The binder covered a mostly helical face of the ribonuclease VapC from a Geodermatophilaceae bacterium, where a stretch of hydrophobic side chains was bordered by acidic ones. The binder itself was a 63-residue miniprotein built on two helices.

Target sequence: MRGLLDTSVFVGREAGRAVDELPDEAALSVITLAELTLGVRMAEQRGDSDLAGLRQATLDAVAVTFDVLAVDRQIASVCAAIRAGGRARNLRFGPFDSLIAATAVVHGLPLYTQDTQFSDMVGVQTRLI

Starting binder: MSRRERYEAEFRALQSEFRMELRRVKRELRRADRRDRRALHREAFRVVLNYLSAMGELLRAAR

A model of the two together, with the target as the first chain:
């Protein structure tokens, strides 16, 4: 079974956290690459060159290993629907998480994540790991 | 060899091992029957996760 991984999977491994029940094949949103890249830049700004190097190696490994799915017009529309639906229930979903969720929805993929907020997003097949 | 130089050498060795292992799995994927592809994708995934874990452990040990 193919699934979409969100950023929490890779951040969890950096911290030594176990990750179980993974999909047989994985894809990523381009937004996950953006978040991993931000992590590199933040470590550089703090002067933590070893952490920046580790995070850069993570980004490089992830980018060459997994299919990376772009954000297109349909994903943008589904993202807006997810966020509007959340606001109707007094839930404020962040734009990056909503774009990742929308990518999963448009491609018909379960979303593998350690973040429970995705279970509150209507239409998202969330697999908590 | 200094502590710093040892860390950097070990980091580069982990990267080299990762690249070698990933190249092997990708080569096998190009040859694979549809039935075998699932196991090879799982292997590529585990290669990445093991590499990330090893790098994290190396950094934590150096601090």
């Amino acid at each position: 079974m193919r699934g979409l991984l969100d950023t929490s999977v890779f951040v969890g491994r950096e911290a030594g956290r176990a990750v179980d029940e993974l999909p047989d094949e994985a894809a990523l949103s381009v937004i996950t690459l953006a978040e991993l890249t931000l992590g590199v830049r933040m470590a550089e700004q703090r002067g933590d060159s070893d952490l920046a190097g580790l995070r850069q190696a993570t980004l490089d490994a992830v980018a060459v290993t997994f299919d990376v799915l772009a954000v297109d017009r349909q994903i943008a529309s589904v993202c807006a629907a997810i966020r509007a639906g959340g606001r109707a229930r007094n839930l404020r979903f962040g734009p990056f998480d909503s774009l990742i969720a929308a990518t999963a929805v448009v491609h018909g993929l379960p979303l593998y994540t350690q973040d429970t907020q995705f279970s509150d997003m209507v239409g998202v097949q969330t697999r908590l790991i | 060899m200094s502590r710093r130089e040892r860390y950097e050498a070990e980091f580069r060795a982990l990267q080299s091992e990762f690249r070698m292992e990933l190249r092997r799995v990708k080569r096998e994927l190009r040859r694979a029957d549809r039935r075998d592809r699932r196991a090879l994708h799982r292997e590529a995934f585990r290669v990445v996760l093991n590499y990330l874990s090893a790098m994290g452990e190396l950094l934590r040990a150096a601090r």

All structures here, and all verdicts on whether binding rose, fell or held, came from computation rather than measurement.

In the starting model, the binder's first helix laid F11 and F18 along target L54, A57 and A61. Its second helix set F45 among target L5, L22, P23, A26 and F66. Binder arginines met the acidic borders, with R4 at D50, R63 at D48, and R38 and R42 at D24. This design was the first baseline, and each variant was made from, and compared with, the best design up to that point.

F11I with Y51Q in the binder was expected to lower affinity for the target. F11 had rested on target L54 and A57, whereas isoleucine lay against D50. Y51 had covered target A61, and glutamine only grazed L54 and T58. Binder K26 also lost its hydrogen bond to the target's V64 backbone, and binder E8 came near the like-charged D50. Removing aromatic cover from a hydrophobic surface plausibly hurt, though neither mutation could be blamed individually.

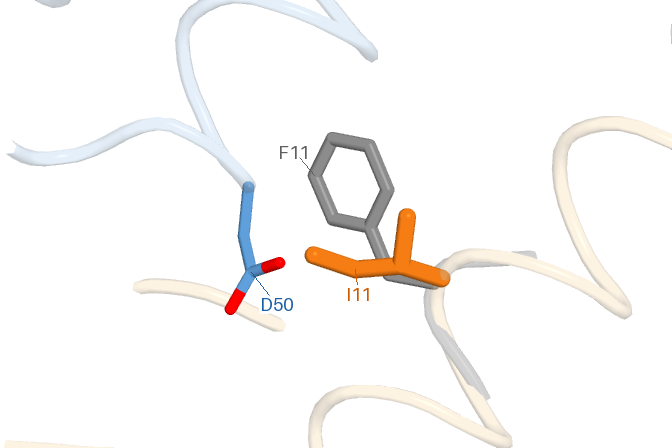
F11I near target D50, with the old binder laid onto the new pose; in close-ups the old side chain is gray, the new one orange and target residues blue. Only one of the repeated predictions is pictured each time, with dashes for its possible hydrogen bonds; some don't hold up in repeat predictions, and the text doesn't count them.

According to the prediction, the R38L and A44G variant bound far worse than the baseline, and it could not be placed reliably on the target. R38 had formed a salt bridge with target D24, while A44 had just brushed T65. Leucine cannot pair with a carboxylate and glycine tends to destabilize helices, but the paired mutations left the cause open.

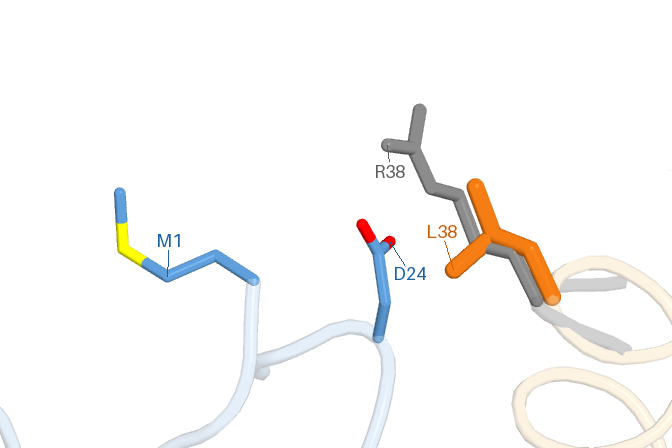
R38L near target M1 and D24, with the variant laid onto the earlier design's pose.

Predicted binding under F18W was severely impaired, with no dependable docking arrangement. F18, on the first helix, had sat against target A61. A small alanine lets a ring come close to the target helix, which may have left too little room for the larger indole.

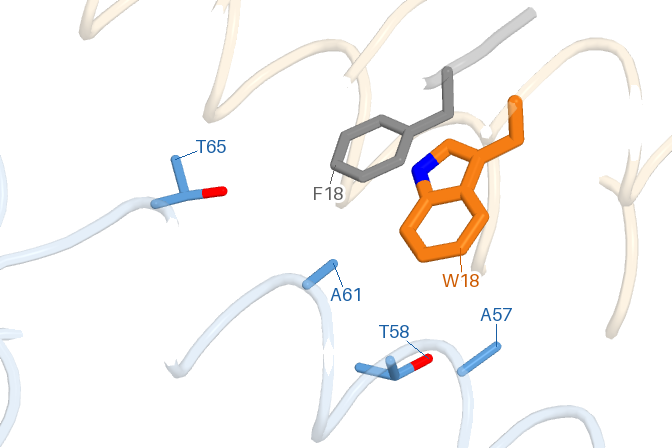
F18W with target A57, T58, A61 and T65.

F11L was expected to lower affinity sharply, and again the model settled on no clear complex. Leucine kept the hydrophobic character of F11 but gave up its flat ring. This suggested that the surface at target L54 and A57 needed an aromatic shape as well as a nonpolar group.

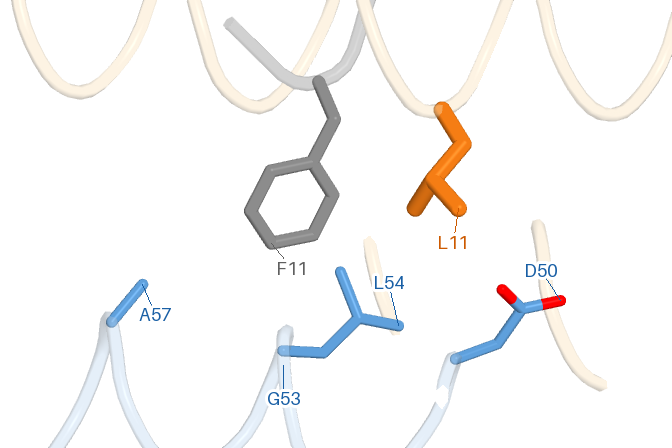
F11L with target D50, G53, L54 and A57.

The R63H variant was predicted to bind far better and became the baseline. At the binder's C-terminus, arginine had formed a salt bridge with target D48, whereas histidine made only light contact with D50. Elsewhere, binder F11 gained contact with target G53, and binder L52 and S53 with R13, while M55 left A57. The histidine's own contact hardly explained so large a gain; the binder may have seated better as a whole.

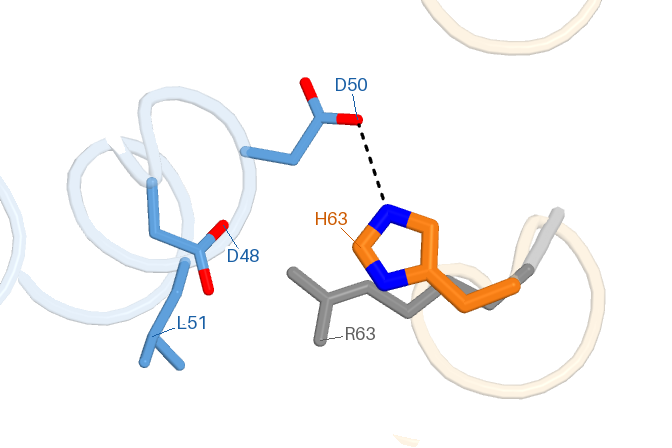
R63H with target D48, D50 and L51.

Binding under R46L was computed to be badly impaired, leaving the binder without a credible placement. R46, on the second helix, had made no persistent contact with the target, so the contacts offered no explanation. The arginine may have supported the binder's own helix or its charge balance.

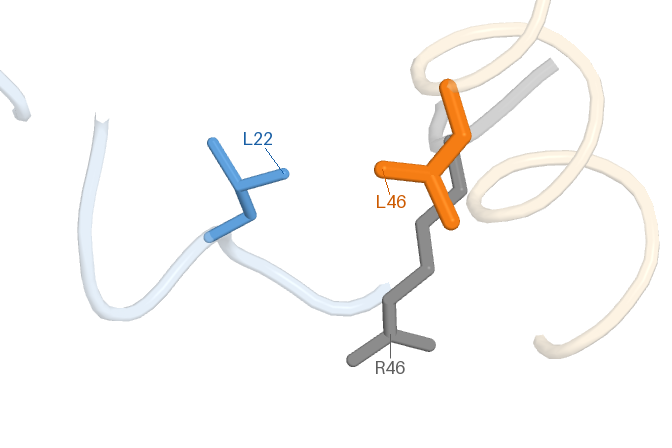
R46L near target L22.

A44K was expected to raise affinity, and it was carried forward alongside R63H. Alanine had scarcely reached target T65, but lysine lay against it and hydrogen-bonded to its backbone. A long chain with a terminal donor probably suited this gap. Binder H41 also gained a hydrogen bond to target E25, although binder L49 and M55 lost contact with V19 and L54, respectively.

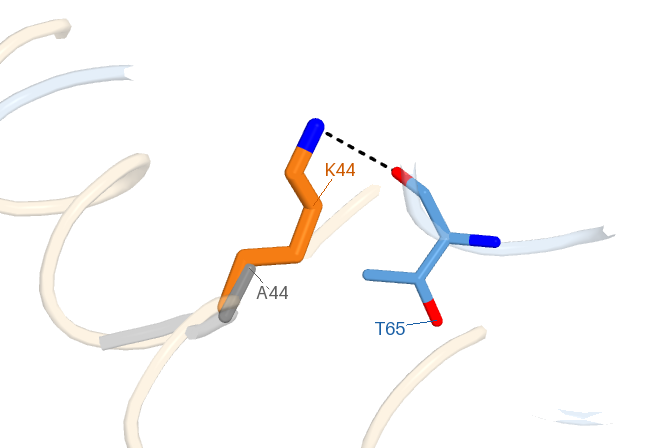
A44K with target T65.

According to the prediction, the L52I and S53G variant bound about as well as the baseline, which was retained. Leucine had touched target F10, R13 and T58, and the differently branched isoleucine traded F10 for E14. Position 53 only skimmed target R13 as either residue. Binder R60 added a hydrogen bond to the target's A15 backbone, without an apparent net benefit.

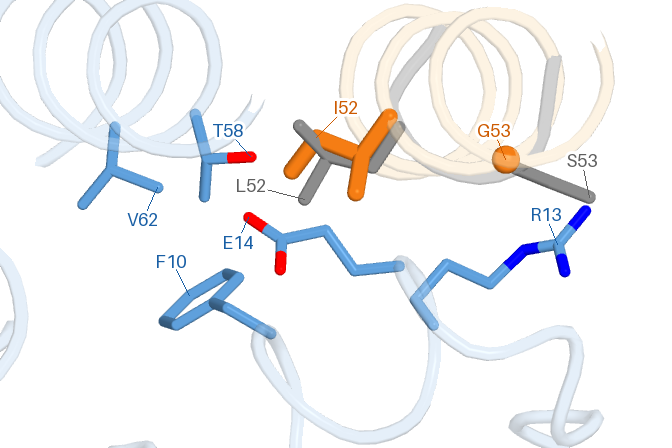
L52I and S53G with target F10, R13, E14, T58 and V62.

Predicted binding under R38A was preserved, and the baseline stood. Alanine still touched target D24 but could not form the salt bridge, and binder H41 lost its hydrogen bond to E25. The charge at position 38 thus appeared dispensable, perhaps because binder R42 also paired with D24. Loss of that charge alone was therefore unlikely to explain the R38L and A44G result.

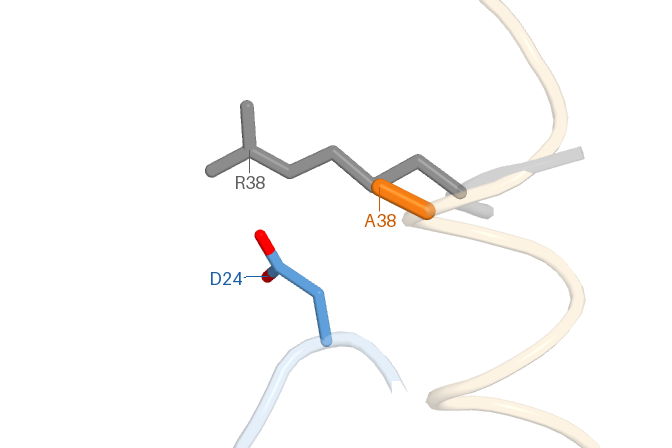
R38A with target D24.

Y7N with Q15V was expected to lower affinity greatly, and no trustworthy complex emerged. On the first helix, Y7 had leaned on target D50 and Q15 had lightly touched A57. Asparagine removed a ring, and both new residues favor helices less than glutamine does, so either lost contact or a weakened helix could have been responsible.

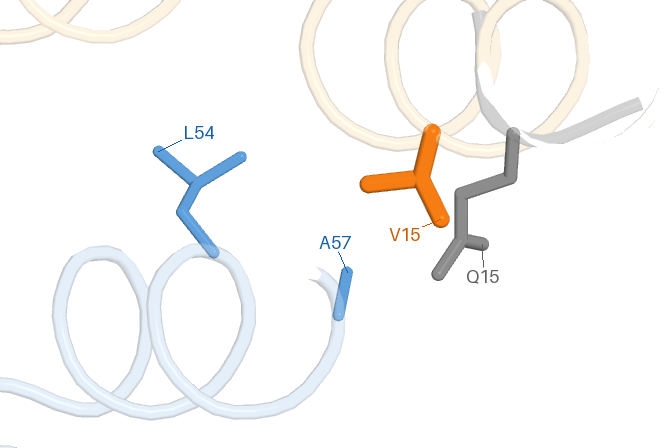
Q15V with target L54 and A57.

The F11Y variant was predicted to bind much like the baseline and was not adopted. Tyrosine kept contact with target G53 and A57, gave up L54, and hydrogen-bonded to the G53 backbone. Binder Y51 also reached A57. Set beside the isoleucine and leucine variants, this supported the inference that the ring was what mattered at position 11.

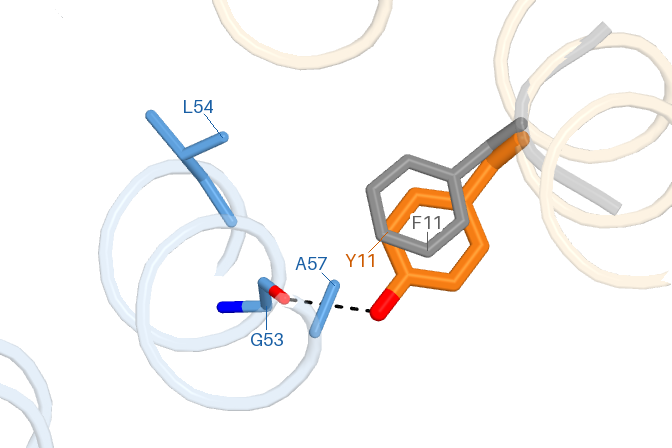
F11Y with target G53, L54 and A57.

Binding under F18Y with S53A was modelled as impaired. Tyrosine still sat on target A61, and alanine grazed R13 as serine had, but binder K26 lost its hydrogen bond to the target's V64 backbone. As with tryptophan, a larger ring at position 18 may have fitted poorly, though S53A could have contributed.

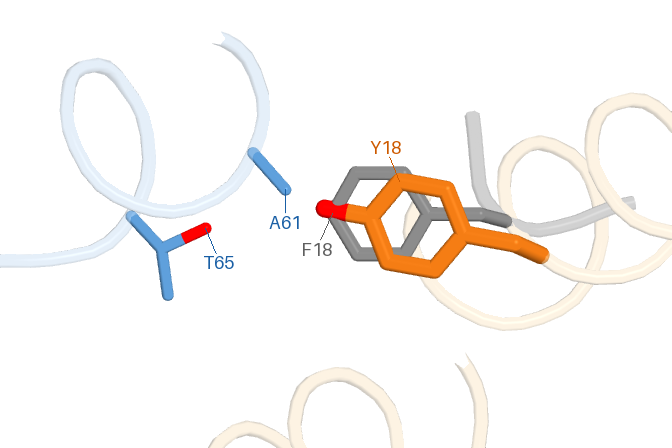
F18Y with target A61 and T65.

L52I alone was expected to leave affinity intact, and the baseline did not change. Isoleucine again exchanged target F10 for E14 while keeping R13 and T58. Binder R60 gained its bond to the A15 backbone, while H63 lost a hydrogen bond to target D50 that it made in the current baseline. The site seemed to accept either aliphatic shape.

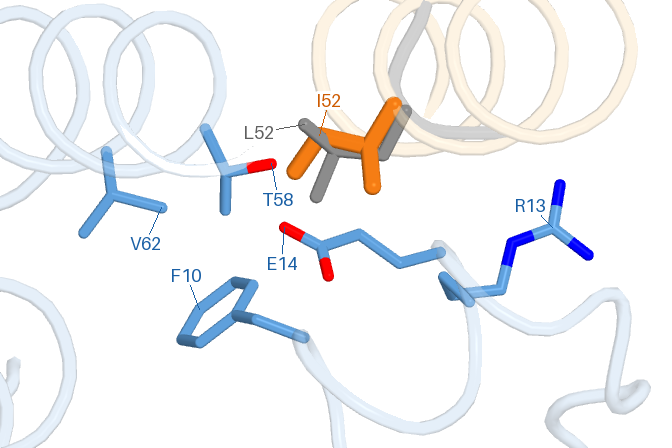
L52I with target F10, R13, E14, T58 and V62.

According to the prediction, the Y7F variant bound worse than the baseline. Both rings lay against target D50, so the contacts did not account for the decline. The tyrosine hydroxyl may simply have made a better neighbor for an exposed carboxylate than a wholly nonpolar ring did.

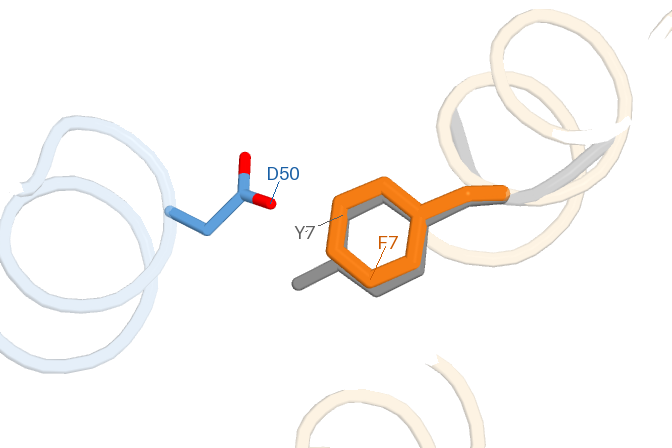
Y7F with target D50.

Computed binding under R4Y was impaired. Near the start of the first helix, R4 had formed a salt bridge with target D50, which tyrosine hardly reached. Binder Y7 also lost contact with D50, and H41 lost its bond to E25. Unlike the charge at position 38, this one appeared to help hold the binder in place.

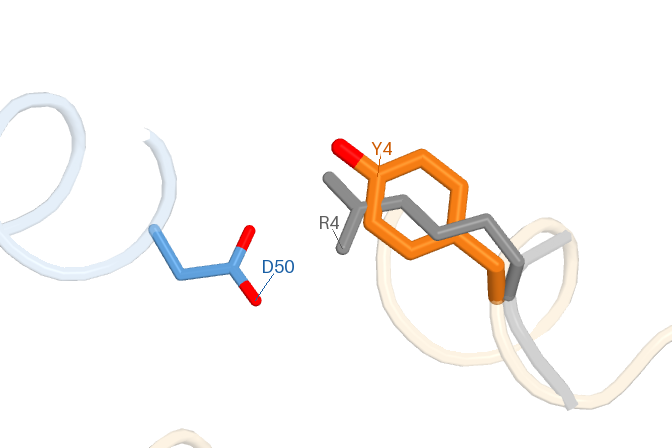
R4Y with target D50.

N50W with R60A was expected to lower affinity. Binder N50 had brushed target R13, and R60 had hydrogen-bonded to the E14 backbone; neither replacement kept a lasting contact. Binder L49 lost its backbone hydrogen bond to R13 and F11 left G53, while binder R42 and R46 picked up target V19. Lost polar anchoring along this edge was a plausible cause, but the two mutations were not separated.

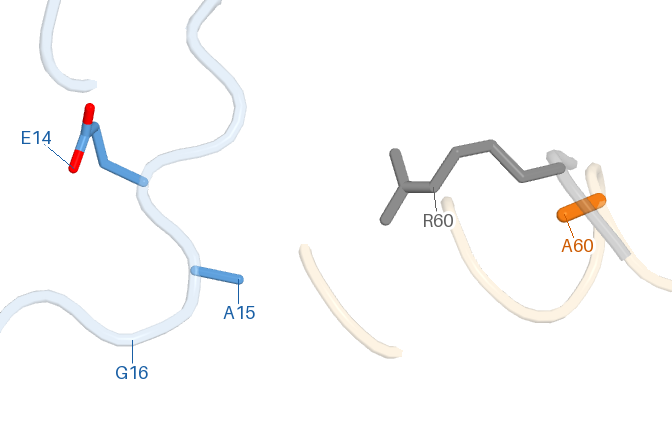
R60A with target E14, A15 and G16.

The R38N and H63Y variant was predicted to bind no differently from the baseline, which stayed in place. Asparagine touched target D24 without a salt bridge, as alanine had. Tyrosine kept the histidine's hydrogen bond to target D50 and also lay against that residue, suggesting that either polar ring could serve at the C-terminus.

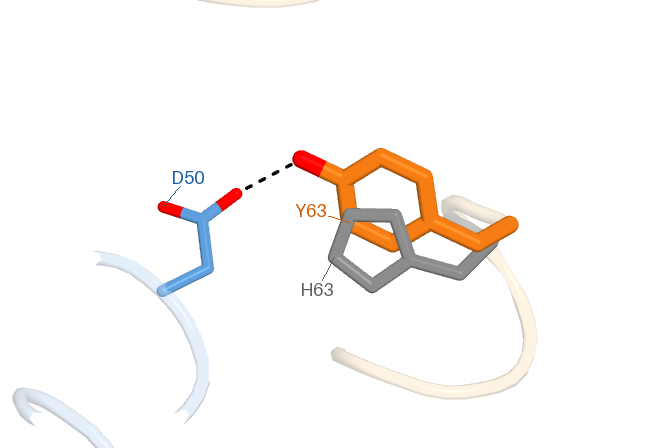
H63Y with target D50.

Predicted binding under L52I with L59H was improved, and both mutations were kept. Isoleucine again met target R13, E14 and T58, and binder R60 again reached the A15 backbone. Near the end of the second helix, histidine touched the same D50, L51 and L54 as leucine had. Since L52I alone had been neutral, the gain pointed to L59H, by itself or in concert with the isoleucine. A polar ring may have better suited a spot where an acid adjoins leucines.

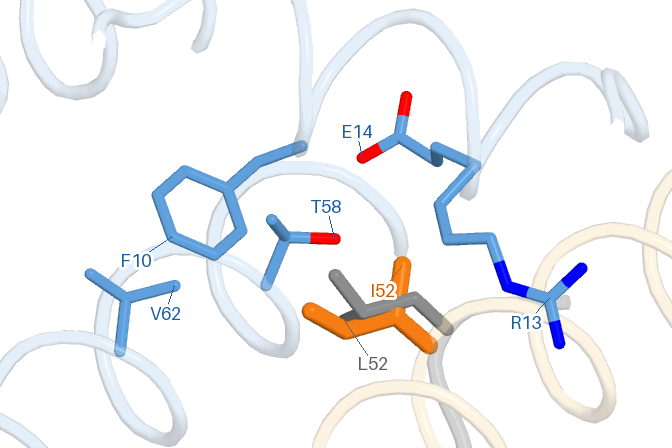
L52I with target F10, R13, E14, T58 and V62.

The best design overall therefore carried A44K, L52I, L59H and R63H. It was predicted to bind far better than the starting design, with a confidently modelled interface.

Final binder: MSRRERYEAEFRALQSEFRMELRRVKRELRRADRRDRRALHREKFRVVLNYISAMGELHRAAH

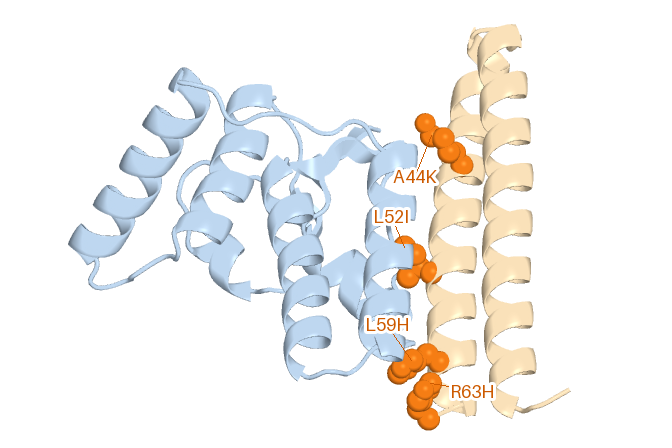
The final complex, with the target pale blue, the binder pale orange and the side chains that differ from the start as orange spheres.

Taken together, the predictions favored a hydrophobic center with well-matched polar edges. Along the target helix from G53 to V64, they preferred phenylalanine or tyrosine at binder position 11 and phenylalanine at 18. Leucine or isoleucine served at 52, against target R13 and T58. Binder F45 stayed in the hydrophobic cluster around target L22 and F66, though its importance was never tested. Around target D50, the favored binder residues were arginine at 4, tyrosine at 7, histidine at 59, and histidine or tyrosine at 63. Lysine at 44 supplied reach to target T65, while position 38 tolerated alanine or asparagine.

The predictions disfavored aliphatic residues at binder position 11, larger rings at 18, and the loss of the R4 charge or the Y7 hydroxyl. They also argued against leucine at 46, despite the absence of a steady contact there. The evidence against glycine at 44, leucine at 38, glutamine at 51 and removal of R60 was less direct, because each came with a second mutation.